The surface this antibody Fv covers lies on the phytocyanin domain of early nodulin-like protein 7 from Arabidopsis thaliana. It is made of short helices and neighbouring strands and loops, and mixes aromatic, polar and charged side chains.

The target sequence is: RDFKVGDEFGWRVPLQNDSAVYSHWASSNRFHIGDSLSFVYDKDSVMEVDKWGFYHCNGSDPITAFDNGNSTFDLDRPGLFYFISGSNQHCTSGQRLIVEVMH

The starting binder is: VH: QVQLVQSGAEVKKPGASVKVSCKAFGYTSIRYDIHWVRQAPGQGLEWVGWIDIYEGDTRYAQKFQGRVTMTRDTSISTAYMELSRLRSDDTAVYYCARHEELNPDLIFEYWGQGTMVTVSS VL: DIQMTQSPSSVSASVGDRVTIACQASQSIFNALNWYQQRPGKAPQLLIYKASSLQSGVPSRFSGSGSGTDFTLTINSLQPEDFATYYCQQFYGNGITFGGGTKLEIK

Modelled complex:
Amino acid sequence: RDFKVGDEFGWRVPLQNDSAVYSHWASSNRFHIGDSLSFVYDKDSVMEVDKWGFYHCNGSDPITAFDNGNSTFDLDRPGLFYFISGSNQHCTSGQRLIVEVMH
Amino acid sequence: QVQLVQSGAEVKKPGASVKVSCKAFGYTSIRYDIHWVRQAPGQGLEWVGWIDIYEGDTRYAQKFQGRVTMTRDTSISTAYMELSRLRSDDTAVYYCARHEELNPDLIFEYWGQGTMVTVSS
Amino acid sequence: DIQMTQSPSSVSASVGDRVTIACQASQSIFNALNWYQQRPGKAPQLLIYKASSLQSGVPSRFSGSGSGTDFTLTINSLQPEDFATYYCQQFYGNGITFGGGTKLEIK
């Protein structure tokens, strides 16, 4: 299954009153191996990073990075995947996502 | 609901090692991190390092690199911190603190009671 | 490493006072800053995360503000239980560091 991250909200800086929008989105969905995530955005980026990069908003050594406005990541293993905006300001403002893929 | 219980106080001589334990109660998730934070008497807080309980990955503050080892035993919900080549300035209370791995905010929601480690000749 | 400087190191105040505690980072950390309270003989407890978000169960007299390098913790209408030491903590970039602490004492 292909999931549009954030549904209609898409991939952008969260609203002030909903800074946990991506955590809520992730918790309302169940992900399995073979699913994919689509990030849709304008004038931004998305990076898959490791756990340390996620919590520190450090995109200097990403696993995979896109800035093409519509980016798809395959969920090809169980466990946690970490995504951030490549903008430090956006990431620290809550534009980041953890996804747990079930076995 | 979650409670962290640490091992008892230790008195050590310089050059020895100490191993402090931190056991989690009241929660069944194995997706959490344990951070270790120390506080010398009358001093502030100092981050020592971190262990991912599920994966076993670790990261240590540069000051402790080469002297600290963090491990865990998930079968008994227990994390460990071992500090070697002790010196008198390692005298401190050592806290474990828990961060829920699916929480995107790096916050320490639960803390152990602390373990006093005294290093004296 | 990002250095965190707290000021003042101690402050004396009376119940009902407004107290402001400052924390300065050696480089921009955006909003990646938490505040902790530590009562004597106890472990620290989270008050504020992401500079200004109030942790669940924390009284509304506590507030945090700032971004970039300059941050403040404000306690409005100081209560007897607020006499403690307060620490800021950054988590941006490649490490976790605490400020030196601010001890709040009863006058």

The structures here are predicted, and each effect is computed from them rather than measured. Numbering is sequential along each chain. Binder residues are marked heavy or light, and unmarked residues are the target's.

Q: Heavy Leu102 rests on Leu80, while light Tyr92 touches Cys57, Asn88 and Thr92 and hydrogen-bonds to Asn88. Is phenylalanine in place of each likely to make the binder stickier?

A: No, predicted binding is about unchanged, so the start remains the working design. Heavy Phe102 additionally reaches Ile98 and Glu100, while light Phe92 loses Cys57 and the hydrogen bond. Gains and losses may cancel.

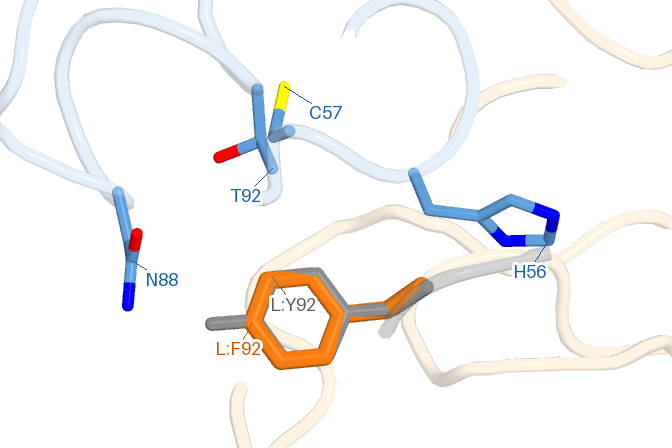
Phenylalanine (orange) in place of light Tyr92 (gray), with target His56, Cys57, Asn88 and Thr92 in blue. Each close-up shows one of several predicted models, with close polar atoms joined by dashes; the text goes by what most predictions agree on, which may be fewer bonds.

Q: How does recognition respond to the same pair plus leucine in place of heavy Ile107, which has no stable target contact?

A: Predicted recognition looks essentially the same, and nothing is kept. Heavy Leu107 also stays off the target, which may explain why it adds little.

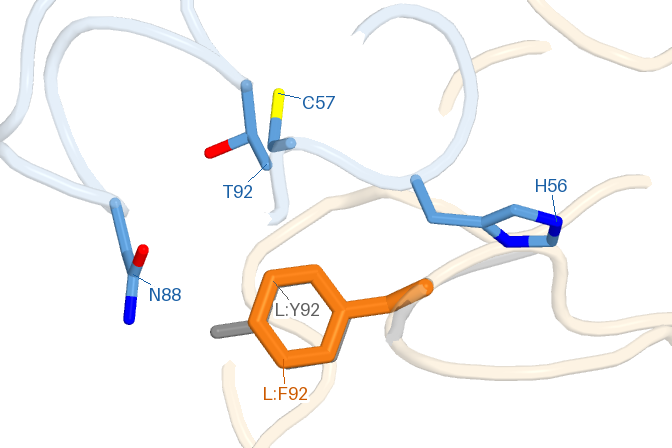
Phenylalanine in place of light Tyr92, beside target His56, Cys57, Asn88 and Thr92.

Q: Take methionine in place of heavy Arg59, tryptophan in place of heavy Leu102 and tyrosine in place of light Gly93. The originals contact Trp52, Leu80 and His56, respectively. True or false: this variant would outperform the working design?

A: False, it is predicted to bind far worse and is dropped. It cannot be placed reliably on the target, so its contacts are unknown. Crowding by the new rings is possible, but no single mutation can be blamed.

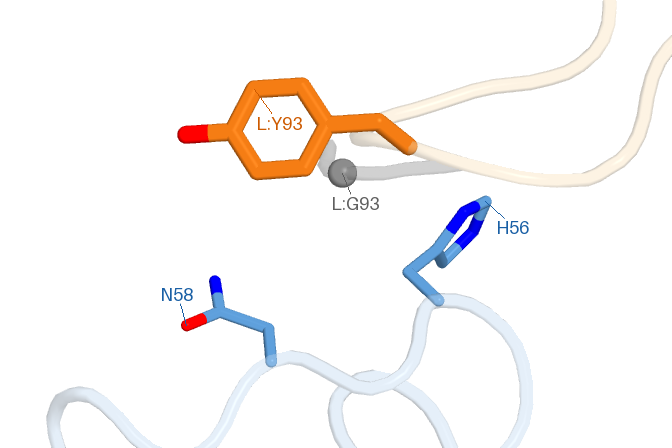
Tyrosine in place of light Gly93, with target His56 and Asn58.

Q: Light Phe30 lies against Asn88, Gln89 and Thr92, sharing Asn88 and Thr92 with light Tyr92. Are tyrosine in place of light Phe30 and phenylalanine in place of light Tyr92 likely to make the binder stickier?

A: Yes, it is predicted to be stickier and becomes the working design. Both rings keep their packing partners, and light Ile96 now meets His56. The hydrogen bond to Asn88 is gone, suggesting that ring packing suffices on this polar patch.

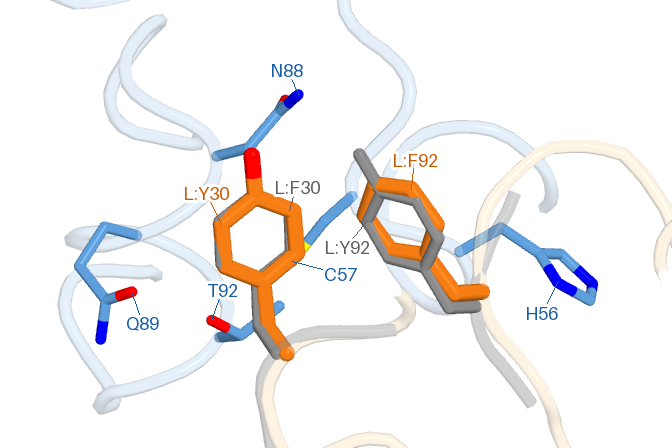
Tyrosine in place of light Phe30 and phenylalanine in place of light Tyr92, with target His56, Cys57, Asn88, Gln89 and Thr92.

Q: Heavy Glu101 touches Lys51 and Leu80, forms a salt bridge with Lys51, and hydrogen-bonds to Tyr55 and Tyr82. Light Gly93 bonds to His56, backbone to backbone. Could you help me understand the effect of methionine in place of heavy Glu101 and tyrosine in place of light Gly93?

A: Recognition is predicted to stay about level, and neither is kept. Methionine retains Leu80 and the backbone bond to Tyr55 but loses Lys51 and Tyr82. Light Tyr93 keeps the His56 bond and adds packing and a backbone bond to Asn58, perhaps offsetting those losses.

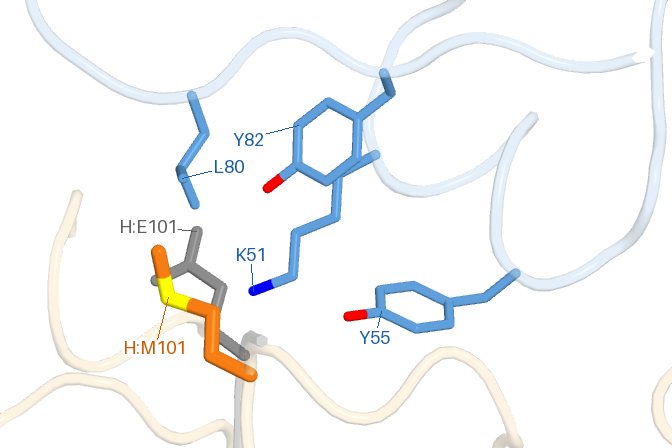
Methionine in place of heavy Glu101, with target Lys51, Tyr55, Leu80 and Tyr82.

Q: Light Phe92 covers Cys57, Asn88 and Thr92. True or false: putting tyrosine back in its place would beat the working design?

A: False, it is expected to underperform, so phenylalanine stays. Tyrosine regains the bond to Asn88 but packs only against Thr92, and light Ile96 leaves His56. In this setting, accommodating the hydroxyl seems to cost more than its bond repays.

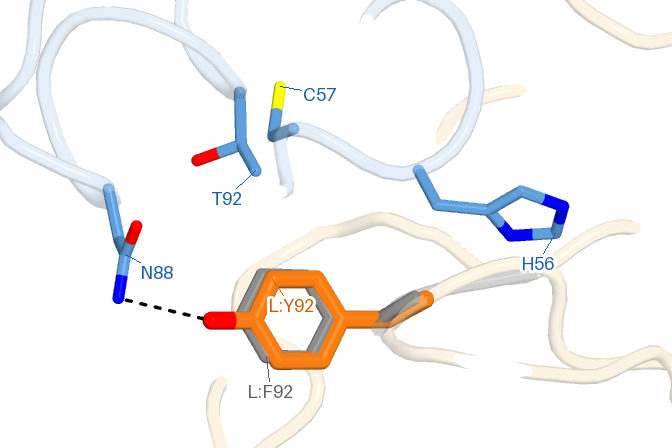
Tyrosine in place of light Phe92, with target His56, Cys57, Asn88 and Thr92.

Q: Heavy Arg31 leans on Leu80 and forms a salt bridge with Glu100. Is phenylalanine in its place, together with tyrosine in place of light Phe92, likely to make the binder stickier?

A: No, it is modelled as less sticky and is set aside. Heavy Phe31 touches Gly79, Leu80 and Glu100 but cannot pair with the acid's charge, while light Tyr92 only grazes His56 and Asn88. That tyrosine is unfavourable alone in this working design, so the cost of the missing bridge is uncertain.

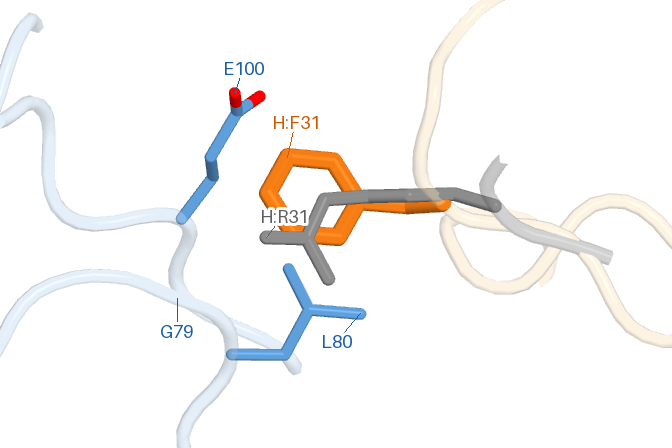
Phenylalanine in place of heavy Arg31, with target Gly79, Leu80 and Glu100.

Q: Heavy Arg59 currently rests on Trp52 and pairs with Asp50. What happens to recognition with threonine in its place, again alongside tyrosine in place of light Phe92?

A: Predicted recognition suffers, and the working design stands. Threonine keeps Trp52 but loses the salt bridge, while light Tyr92 bonds to Asn88 and leaves Cys57. The light-chain mutation could account for the decline by itself.

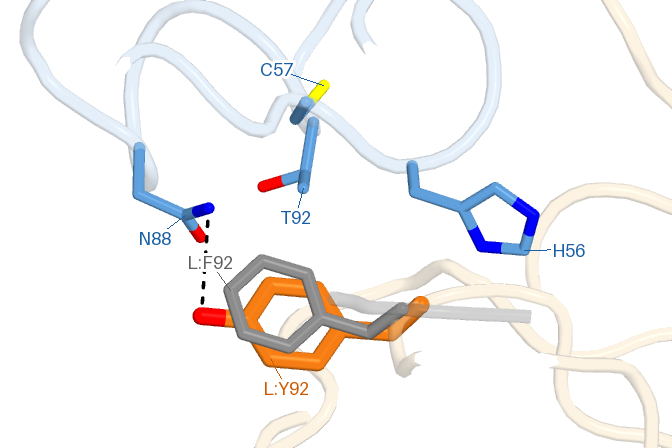
Tyrosine in place of light Phe92, near target His56, Cys57, Asn88 and Thr92.

Q: Light Asn94 brushes Trp52 and Asn58, and light Ile96 sits against His56. True or false: glutamine in place of light Asn94 and glutamate in place of light Ile96 would improve on the working design?

A: False, the prediction is roughly a tie, so neither carries forward. Glutamine hydrogen-bonds to Trp52 and glutamate to His56, but nearby backbone bonds to His56 rearrange, with some lost. The loop appears to exchange polar contacts without a net gain.

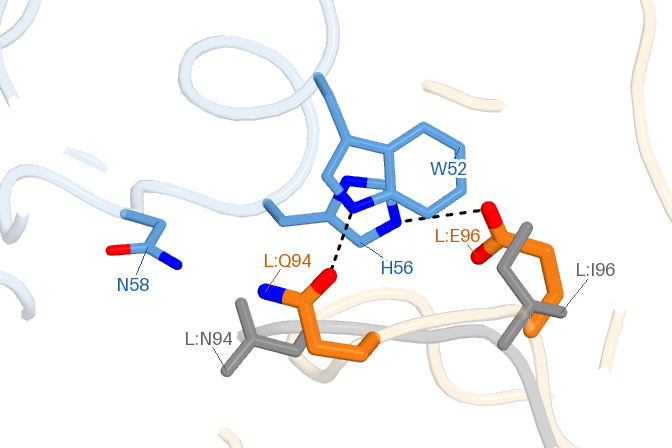
Glutamine in place of light Asn94 and glutamate in place of light Ile96, with target Trp52, His56 and Asn58.

Q: Heavy Asp33 forms a salt bridge with Lys51, and light Tyr30 spans Asn88, Gln89 and Thr92. Are glutamate in place of heavy Asp33 and threonine in place of light Tyr30 likely to add stickiness?

A: No, computed binding weakens, and both are dropped. Glutamate preserves the bridge and also packs against Lys51, whereas threonine offers only a hydrogen bond to Asn88. Losing the broad ring is the likelier cause, though the mutations are not tested separately.

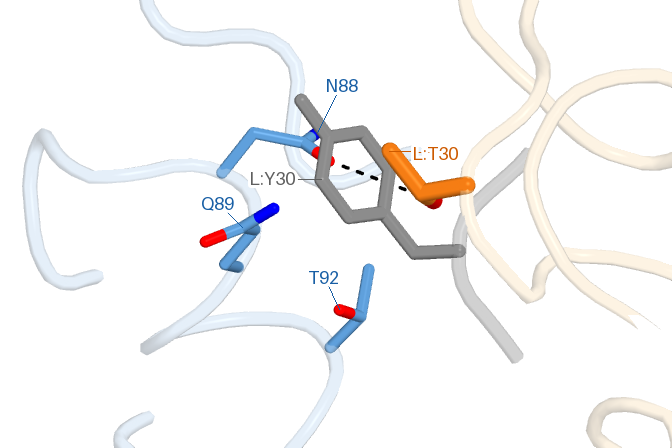
Threonine in place of light Tyr30, with target Asn88, Gln89 and Thr92.

Q: Light Phe91 hydrogen-bonds to His56 through its backbone. Could you explain how valine in its place affects recognition?

A: Recognition is predicted to improve, making this the working design. Valine keeps the same backbone bond and gains no target contact, so the contacts do not explain the result. A smaller side chain might let the surrounding loops settle more comfortably.

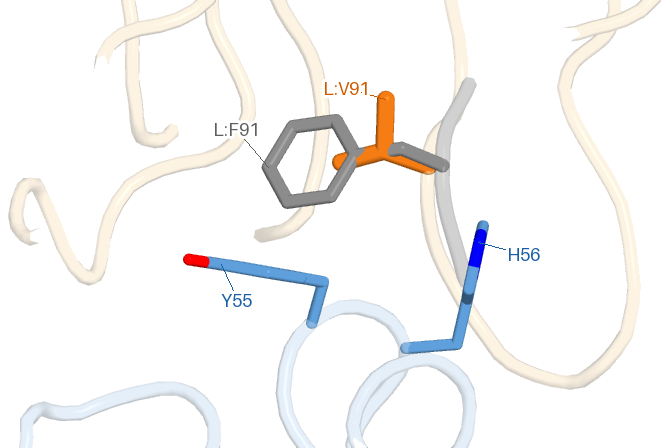
Valine in place of light Phe91, with target Tyr55 and His56.

Q: Consider arginine in place of heavy Tyr54, valine in place of light Ile29 and threonine in place of light Ser52. None of the originals touches the target consistently. True or false: this design would come out ahead?

A: True, it is predicted to outperform the working design and replaces it. Heavy Arg54 reaches Leu80 and heavy Asp52 now packs against Lys51, while both light-chain residues remain off the target. The added packing may help, but arginine also brings a positive charge near Lys51, which is normally unfavourable, so the source of the gain is unclear.

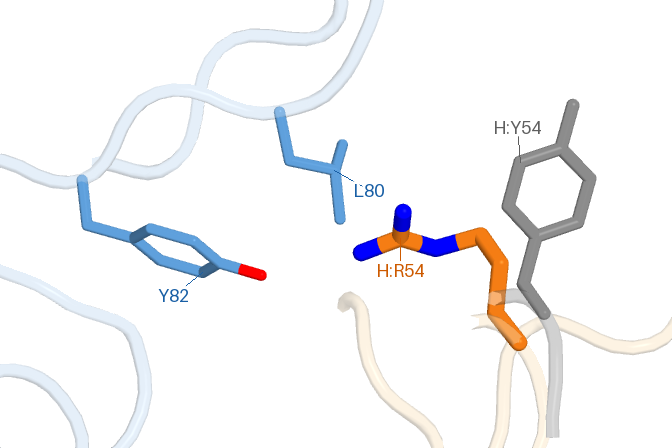
Arginine in place of heavy Tyr54, with target Leu80 and Tyr82.

Q: Heavy Arg31 pairs with Glu100, and light Asn31 touches and hydrogen-bonds to Thr92. Are lysine in place of heavy Arg31 and glutamine in place of light Asn31 likely to make the binder stickier?

A: Yes, it is expected to be stickier, and both join the working design. Lysine maintains the salt bridge. Glutamine makes a backbone bond to Thr92 and lies across Thr92 and Ser93. Light Ala32 now meets Thr92, light Lys50 meets Ser93, and light Ser67 bonds to Gln89. A broader fit along this helix plausibly helps, although neither mutation is isolated.

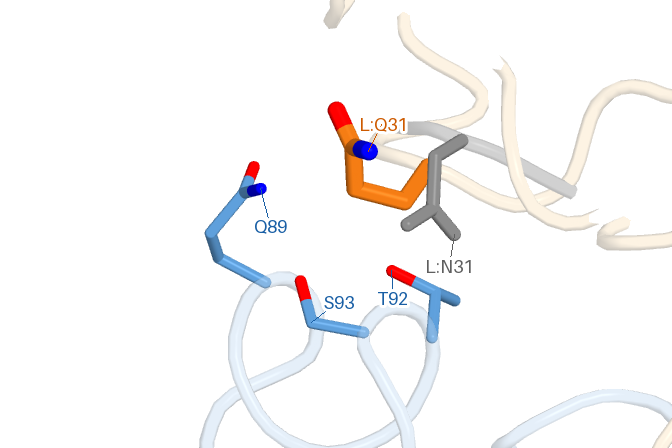
Glutamine in place of light Asn31, with target Gln89, Thr92 and Ser93.

Q: Heavy Arg59 now contacts only Trp52. What does glutamine in its place do to recognition?

A: Modelled recognition looks essentially the same, so arginine stays. Glutamine also rests on Trp52, suggesting that this contact does not need a positive charge.

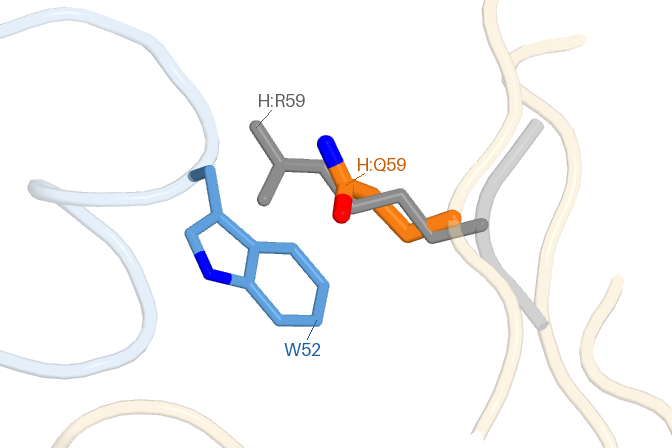
Glutamine in place of heavy Arg59, with target Trp52.

Q: Light Gly93 makes a backbone hydrogen bond to His56. True or false: histidine in its place would outperform the working design?

A: False, the two are predicted to be about even, and glycine remains. Histidine only skims His56, so its ring seems to find little to hold.

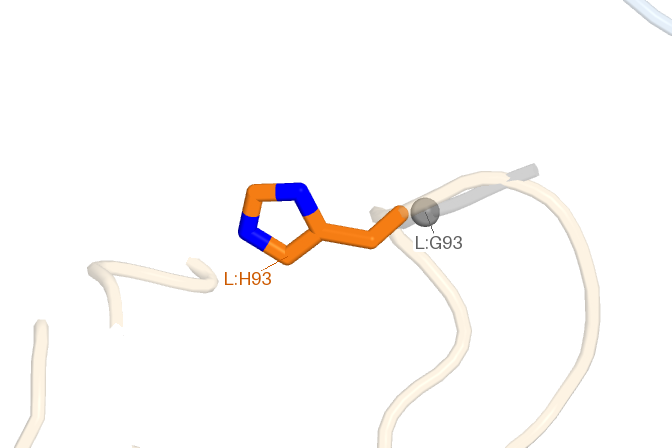
Histidine in place of light Gly93, with no target residue close enough to be drawn.

Q: Light Phe92 still covers Cys57, Asn88 and Thr92. With its neighbours now changed, is tyrosine in its place likely to make the binder stickier?

A: No, predicted binding is about unchanged, and phenylalanine is retained. Tyrosine bonds to Asn88 and keeps packing against Cys57 and Asn88, though it loses Thr92. The altered surroundings may accommodate the hydroxyl better, a reminder that a mutation's effect depends on its background.

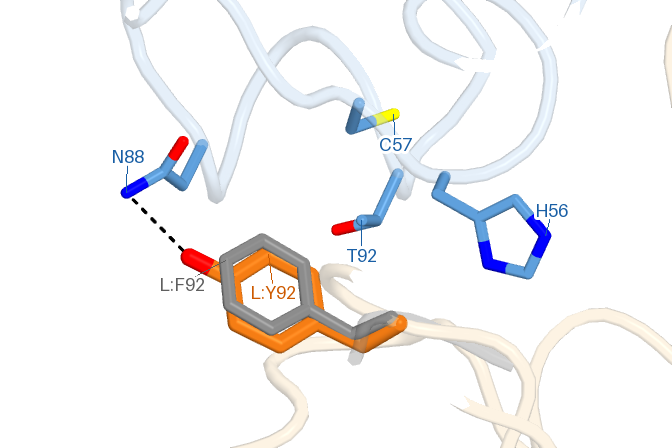
Tyrosine in place of light Phe92, beside target His56, Cys57, Asn88 and Thr92.

Q: Light Gly95 has only glancing contact with Trp52 and His56. How would threonine in its place affect recognition?

A: Computed recognition hardly moves, and the mutation is not kept. Threonine merely grazes His56, so the added side chain probably contributes little.

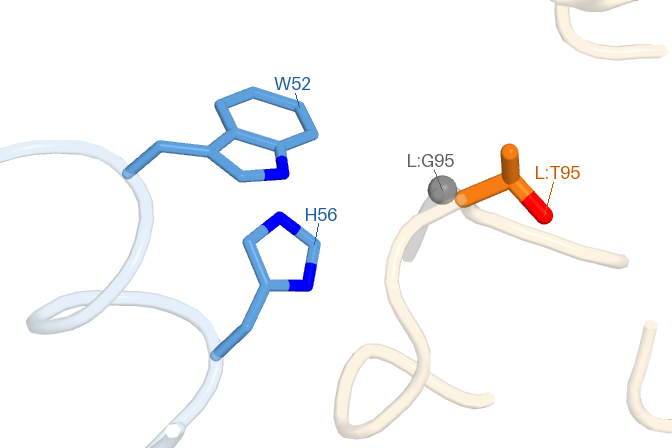
Threonine in place of light Gly95, with target Trp52 and His56.

The best design overall carries heavy Lys31 and Arg54, with light Val29, Tyr30, Gln31, Thr52, Val91 and Phe92. It is predicted to bind far better than the start, and its interface is modelled with confidence.

Its sequence is: VH: QVQLVQSGAEVKKPGASVKVSCKAFGYTSIKYDIHWVRQAPGQGLEWVGWIDIREGDTRYAQKFQGRVTMTRDTSISTAYMELSRLRSDDTAVYYCARHEELNPDLIFEYWGQGTMVTVSS VL: DIQMTQSPSSVSASVGDRVTIACQASQSVYQALNWYQQRPGKAPQLLIYKATSLQSGVPSRFSGSGSGTDFTLTINSLQPEDFATYYCQQVFGNGITFGGGTKLEIK

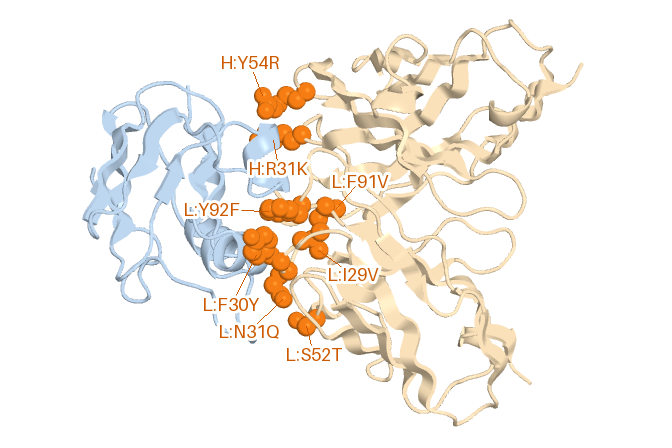
The whole final complex, with the target pale blue, the binder pale orange and side chains that differ from the start as orange spheres.

On the heavy chain, the predictions favour a design with acids around Lys51, supplied by heavy Asp33, Asp52 and Glu101, although the last can be traded away alongside another mutation. Heavy Asp105 pairs with Arg96, and a basic residue at heavy position 31 faces Glu100. Heavy Trp47 and Trp50 cover the target's Trp52, heavy His99 and Leu106 cover Tyr55, and heavy Leu102 rests on Leu80. Several of these are never varied, so their importance is inferred from contacts.

On the light chain, the predictions favour aromatic rings at positions 30 and 92 against Asn88 and Thr92, glutamine at 31 reaching Ser93, and a compact valine at 91 whose backbone bonds to His56. At light position 92, phenylalanine matches or beats tyrosine in direct comparisons. Larger side chains at light positions 93 to 95 bring no predicted gain. The changes to avoid, each judged only in combination, are shrinking light position 30, removing the charge at heavy position 31, and adding bulky rings at heavy 102 and light 93 together.